Nanobody swaps against a DMP19 domain protein

The target is a DNA mimic protein DMP19 C-terminal domain-containing protein from Arcticibacter, and the sequence here may be one domain of it. The site is mostly helical and mixes acidic side chains with asparagines and patches of aliphatic and aromatic surface.

Target sequence: MGSAPVFAQSIDAVISSEMSDFKNRTIHSNLTTKVIDATPDQELVQVVKDNLLSKMKKSMKNEDQVFSMLSEPRQAIYTIWQVEAEVNNGGFKQLFSSPALKFAVHAQKSFNSIRAPRFAKLLAEVVEKEENGQISDQFTSFDEAFFALYDQEDLQKLKIAYIRHNKNEFIDN

Starting nanobody: EVQLVESGGGVVQPGGSLRLSCVASRIIVSLKAMAWYRQTPGNQRDWLATIIINGGTYYADSVKGRFTVSRDNAKNTVYLQMNSLRPEDTALYYCRDLNLGYWGQGTLVTVSS

The predicted pose of the binder on its target:
């Protein structure tokens, strides 16, 4: 049995192993109910993200065309992913300066769909301020509010529950 | 499974300092937004600080100017430097991966004279 504690190993060895596992993970470009059912909760959102990204890469069509062909539940997961990716990387300032801005308009509906109404309300407020040209000195306040919400609405758990409940909307064929 | 391990708690007099550490076993903290929370008995957890992927940091009003969150990529560790500690900072302190939602068991900080 591998009983040695992780903290007795080199941190560099742990990091290298985790990076290799991530890089070599299976990408399910044709996602099935069997794969979803067999996927542990902690991996499920990544499996869905990988599937969505494969659709974007496979097509030489623009992102908007591929997005419009997705089921509504897939659109919700993709939208939340784009918002979270930008805000967790560089805050709302980065979101509004990036190509992902176009997904912010849909974000309120998407967060509500996964039962994250406090995130939905925050996104509606920040988008309104941006559209009215009123946000420039308020980015940090909105970022703080966003990060404070994770304890109240666990987005990872909510996404997992949403995917499992809508499983047939996340498969190919 | 992912395990988050907090350490560095202890007993300190008012005005003192402590540095808390959070080591993650199965994620690379430089690729994630990481946060610190605290909890007193009978209350919900309170958000304190977040460090995001680009290195930006955010703080709750109750700790601004006293607490600093930082990251050491070589050690896969997130820190919370706590200065000018007050009795009301007495709590269990937790770190969290915001995207995956994992919590550690916490490290106790007691501020008393």
């Amino acid at each position: 049995m591998g009983s040695a504690p992780v903290f007795a190993q080199s941190i560099d060895a742990v990091i290298s192993s985790e990076m290799s596992d991530f890089k070599n993970r299976t990408i399910h470009s044709n996602l099935t109910t069997k794969v979803i059912d067999a996927t542990p909760d902690q991996e499920l959102v990544q499996v869905v993200k990988d599937n969505l990204l494969s659709k974007m890469k496979k097509s030489m069509k623009n992102e908007d065309q591929v997005f419009s062909m997705l089921s509504e539940p897939r659109q919700a997961i993709y939208t939340i992913w784009q918002v979270e990716a930008e805000v967790n990387n560089g805050g709302f300032k980065q979101l509004f300066s990036s190509p992902a801005l176009k997904f912010a308009v849909h974000a309120q509906k998407s967060f509500n769909s996964i039962r994250a109404p406090r995130f939905a309300k925050l996104l509606a407020e920040v988008v309104e301020k941006e559209e009215n040209g009123q946000i420039s000195d308020q980015f940090t306040s909105f970022d703080e509010a966003f990060f404070a919400l994770y304890d109240q609405e666990d987005l990872q758990k909510l996404k997992i529950a949403y995917i499992r409940h809508n499983k047939n909307e996340f498969i190919d064929n | 499974e992912v395990q988050l391990v907090e350490s560095g708690g202890g007993v300190v007099q008012p005005g003192g300092s402590l540095r808390l550490s959070c080591v993650a076993s199965r994620i690379i903290v430089s690729l994630k937004a990481m946060a610190w929370y605290r909890q007193t008995p009978g209350n919900q957890r309170d958000w304190l600080a977040t460090i995001i992927i680009n290195g930006g940091t955010y703080y709750a009003d109750s700790v601004k100017g006293r607490f600093t969150v930082s990251r050491d990529n070589a050690k896969n560790t997130v820190y919370l430097q706590m200065n000018s500690l007050r009795p009301e900072d007495t709590a269990l302190y937790y770190c969290r991966d915001l995207n995956l939602g994992y919590w550690g068991q916490g490290t106790l900080v007691t501020v008393s004279s």

Residues are numbered sequentially along each chain, without an antibody numbering scheme. All structures and binding effects are computed rather than measured, so they may be mistaken. Each mutant is made from and compared with the incumbent, the best design so far.

I53T, in CDR2, is predicted to strengthen binding. The isoleucine lies against target N88 and N89, with a main-chain hydrogen bond to N88. Threonine keeps that bond and the N89 contact, and its hydroxyl adds a bond to the N88 backbone. This plausibly outweighs the bond that neighboring binder N54 loses to the backbone of target N89. The mutant becomes the incumbent.

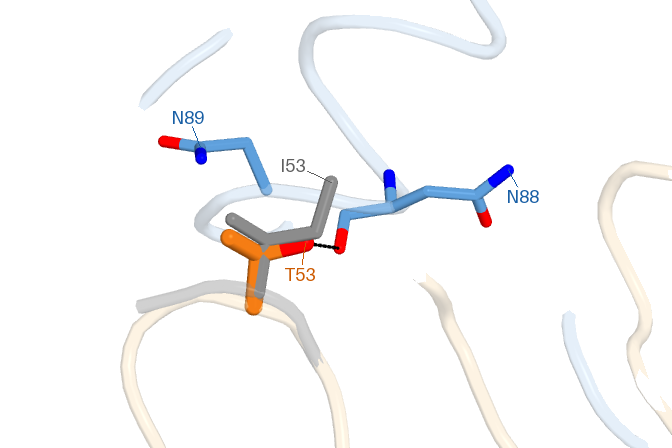
I53T beside target N88 and N89, with the old side chain gray, the new one orange and target residues blue. Only one of the repeated predictions is pictured each time, with dashes for its possible hydrogen bonds; some don't hold up in repeat predictions, and the text doesn't count them.

V29I, in CDR1, is expected to hurt. Neither side chain has a lasting contact with the target, so the interface does not explain the result. Valine stays.

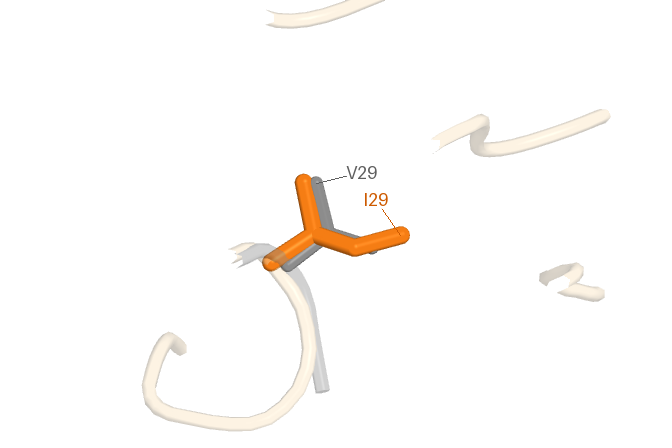
V29I, with no target residue near enough to draw.

T50F, in CDR2, is predicted to destabilize the complex severely. Threonine rests against target F147, whereas the mutant has no reliable binding pose. A phenyl ring may simply be too large for the space beside F147.

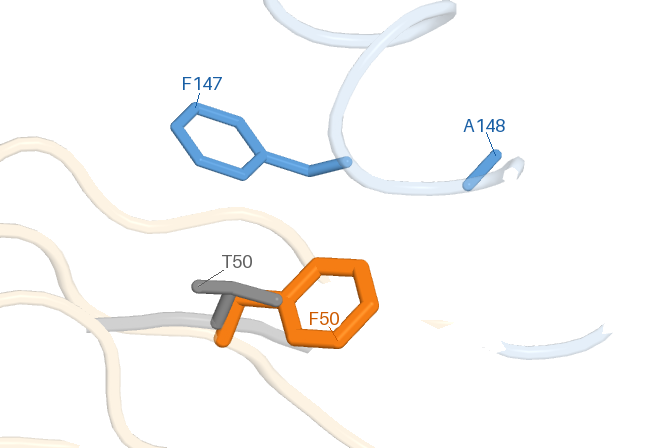
T50F with target F147 and A148.

T50N is predicted to be strongly deleterious as well, and again the nanobody cannot be placed with confidence. Asparagine is only a little larger than threonine, so bulk alone is an unlikely explanation for both swaps. The ring of target F147 may prefer a compact, branched neighbor with a methyl group to a polar amide. The incumbent keeps T50.

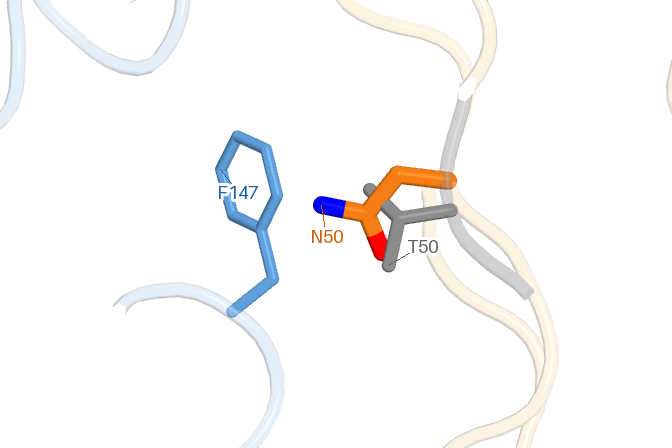
T50N next to target F147.

Together, the CDR3 swaps L98F, N99Y and Y102W are expected to hurt badly. In the incumbent, L98 sits against target Y150, N99 grazes target N88 and Q156, and Y102 grazes target Q42. With all three enlarged, no dependable pose emerges. Crowding is possible, but no single swap can be blamed, and none is kept.

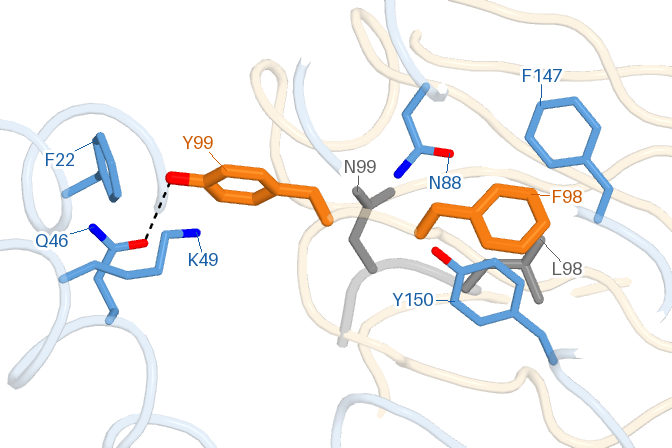
L98F and N99Y among target F22, Q46, K49, N88, F147 and Y150.

I28R, in CDR1, is predicted to weaken binding greatly. Arginine still contacts target I15 and M19, as isoleucine does. The likely cost is chemical, since a charged group now lies beside a hydrophobic patch. The swap is dropped.

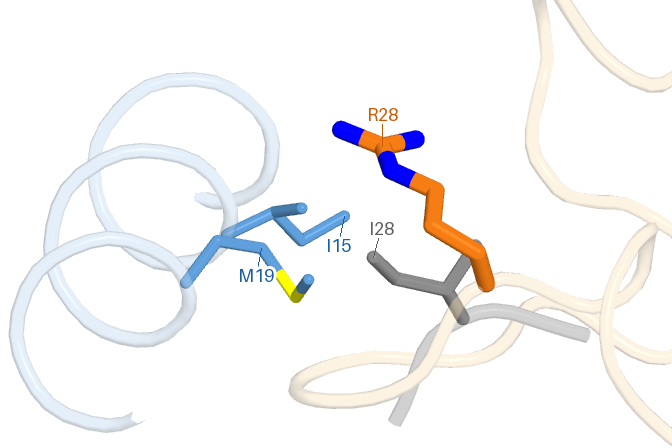
I28R with target I15 and M19.

The CDR1 swap R26K is predicted to be deleterious. Arginine leans on target E18, bonds to it through its own backbone and forms a salt bridge with target D21. Lysine carries the same charge but only brushes E18, which suggests that arginine's reach and shape matter here. R26 remains.

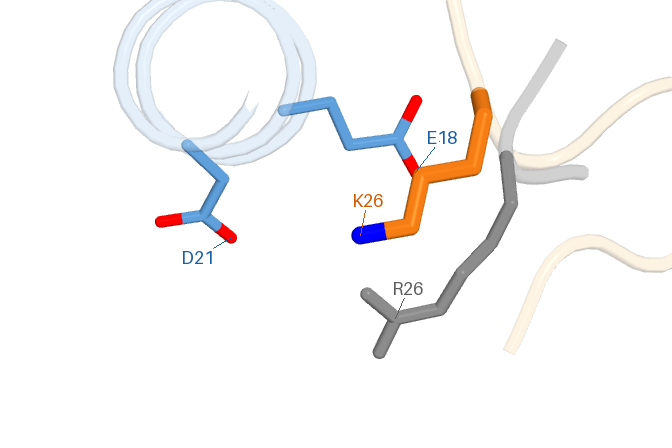
R26K near target E18 and D21.

A mutant combining R26K with I52S in CDR2 and R96V in CDR3 is predicted to destabilize the complex. This time lysine holds the contacts with target E18, though not the bridge to D21. Serine gives up isoleucine's packing against target N88, G90 and F147. Valine loses arginine's packing and hydrogen bond with target Y150, along with its salt bridge to D154. Binder Y37 and N54 gain hydrogen bonds to the target backbone, apparently too little to compensate. The incumbent is unchanged.

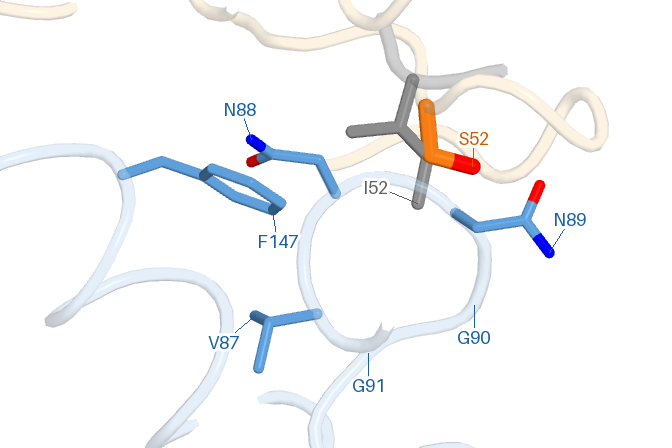
I52S with target V87, N88, N89, G90, G91 and F147.

L31K, I52A and L100G, one in each CDR, are together expected to help. K31 just reaches target M19, where leucine has no stable contact. A52 gives up isoleucine's packing and only skims target N88 and N89, while position 100 stays in marginal contact with target Q156. Elsewhere, binder N54 gains hydrogen bonds to target N89 and the backbone of binder Y59 bonds to target E144, although binder Y58 loses its contact with target T140 and its bond to D143. A smaller residue at 52 may let CDR2 settle, since N54 also gains a bond in the serine mutant, but neither mutant isolates that effect. All three swaps join the incumbent.

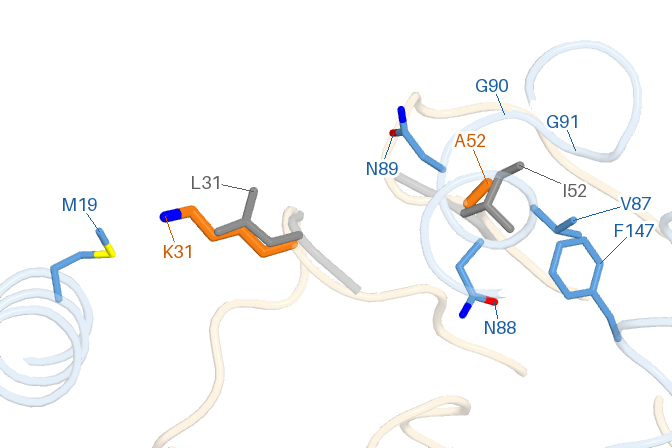
I52A and L31K with target M19, V87 through G91, and F147.

On its own, R96G is predicted to weaken binding sharply. Glycine removes the packing against target Y150, the hydrogen bond to its backbone and the salt bridge to target D154. Binder Y59 also loses its bond to target E144, and binder W103 leaves target D151, which binder R45 now pairs with. In this pose, the arginine appears to anchor CDR3 to an acidic stretch of the site. The mutant is set aside.

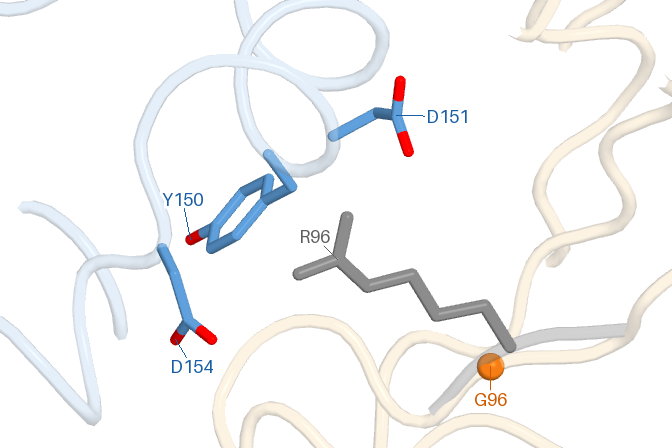
R96G with target Y150, D151 and D154.

A33T, T50K and L98F, spread across the CDRs, are predicted to be highly deleterious. The original residues fit against the target, A33 at N88, T50 at F147, and L98 at F147 and Y150. Each replacement is larger, and the mutant finds no trustworthy pose. This agrees with the earlier mutants involving positions 50 and 98, though the individual effects are unresolved. None is carried forward.

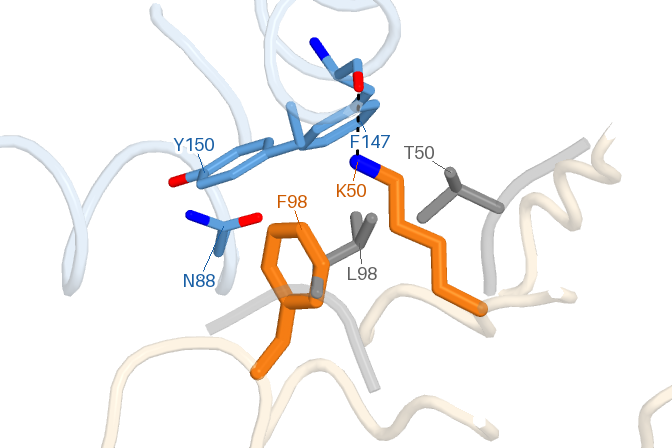
L98F and T50K with target N88, F147 and Y150.

The combination of I28V, N54R and R96V is expected to hurt a great deal. The shorter V28 loses target I15 and M19, and V96 loses target Y150 and D154. In CDR2, R54 retains the main-chain bond and packing with target N89, but trades asparagine's other bonds there for a bond to target Q94. New contacts from binder I27, Y37 and R45 do not seem to offset such widespread losses, and the incumbent stands.

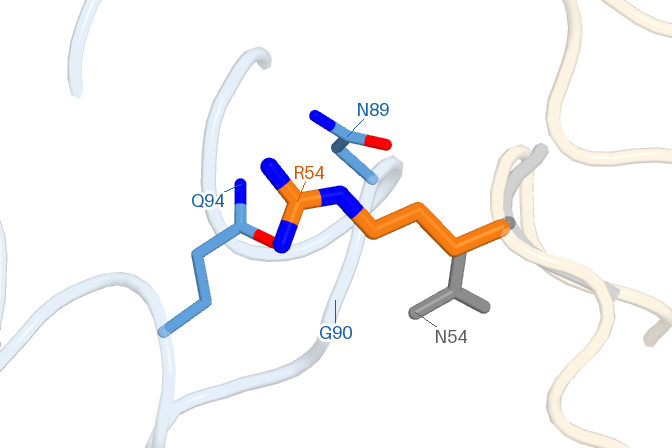
N54R beside target N89, G90 and Q94.

I28M, R96Y and N99H are predicted to destabilize the complex substantially. Methionine keeps target M19 but loses I15. Tyrosine lies against target Y150 without arginine's hydrogen bond or its bridge to D154. Histidine contacts target N88 in place of asparagine's bond to target E84. Packing seems a poor substitute for these polar links, although the swaps cannot be separated. All are discarded.

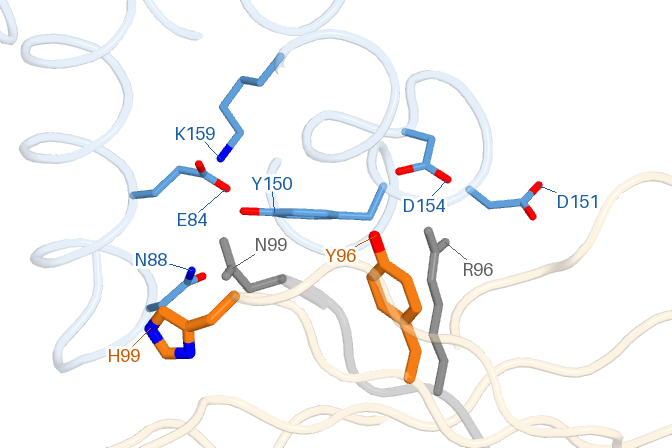
R96Y and N99H with target E84, N88, Y150, D151, D154 and K159.

Y58K, in CDR2, is predicted to weaken binding drastically. Tyrosine spans target D143, E144 and F147, and with lysine the pose becomes uncertain. A positive charge might seem suited to these acidic neighbors, but the broad ring probably supplies packing that a flexible chain cannot. Y58 is retained.

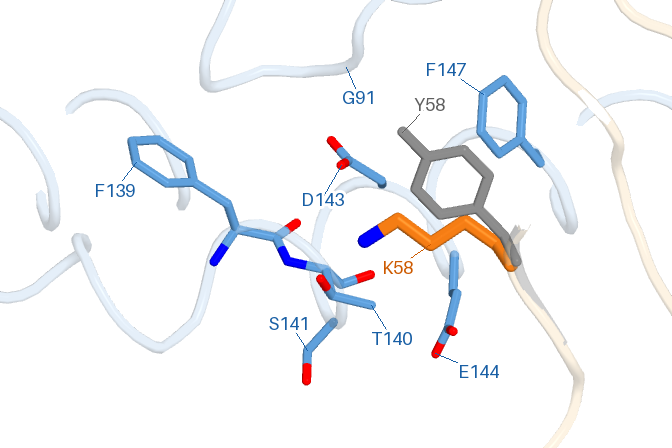
Y58K laid onto the incumbent's pose, with target G91, F139, T140, S141, D143, E144 and F147.

I28P and K32T in CDR1, combined with R96G, are predicted to stabilize the complex greatly. Proline gives up the packing on target I15 and M19, only grazing the latter. Position 32 has no persistent contact before or after, and glycine again loses target Y150 and D154. This time, however, the pose shifts and more of the framework engages: binder S25 meets target E18, binder N76 rests on target M19, and binder Y94 hydrogen-bonds to target D151. Binder Y58 and Y59 release target E144, and binder N99 loses its bond to target E84. Since R96G alone is strongly unfavorable, one or both CDR1 swaps presumably enable the new arrangement, perhaps by reshaping the loop. This mutant becomes the incumbent.

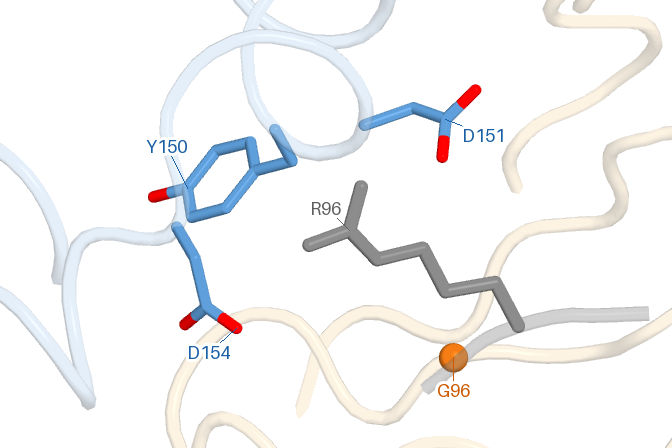
R96G shown with target Y150, D151 and D154.

The best design overall carries I28P, L31K, K32T, I52A, I53T, R96G and L100G. It is predicted to bind far better than the starting nanobody, and its interface is modelled with confidence.

Final sequence: EVQLVESGGGVVQPGGSLRLSCVASRIPVSKTAMAWYRQTPGNQRDWLATIATNGGTYYADSVKGRFTVSRDNAKNTVYLQMNSLRPEDTALYYCGDLNGGYWGQGTLVTVSS

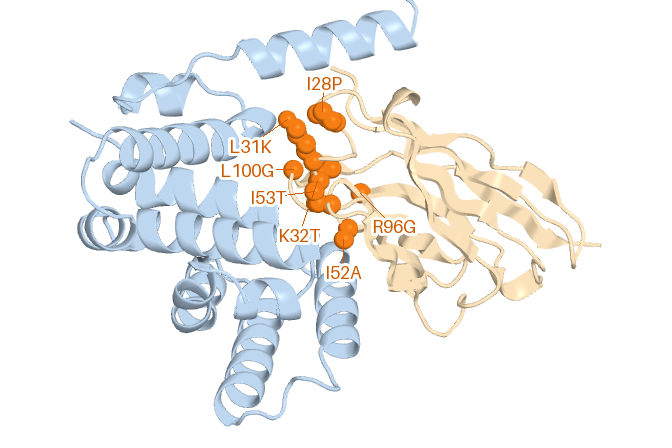
The whole final complex, with the target pale blue, the binder pale orange and side chains that differ from the start as orange spheres.

Against this target, the predictions favor a close fit around target F147 and Y150, supplied by binder W47, T50, Y58, L98 and W103. That means a compact threonine at 50, an aromatic ring at 58 and probably leucine at 98. At target N88 and N89 they favor small hydrogen-bonding residues, binder T53 and N54, with alanine accepted at 52. The framework answers the acidic surface, with binder K64 at target E144 and binder R45 and Y94 at target D151. At binder position 26, arginine is preferred to lysine, and it ends up against target F22.

The predictions disfavor a bulky or more polar residue at binder position 50, lysine at 58, arginine at 28, isoleucine at 29 and several enlarged aromatics in CDR3 at once. The needs of positions 28 and 96 appear to depend on the pose. Hydrophobic I28 and salt-bridging R96 suit the original arrangement, while proline and glycine there are favored as a set with T32, in a pose where the framework takes on more of the interface.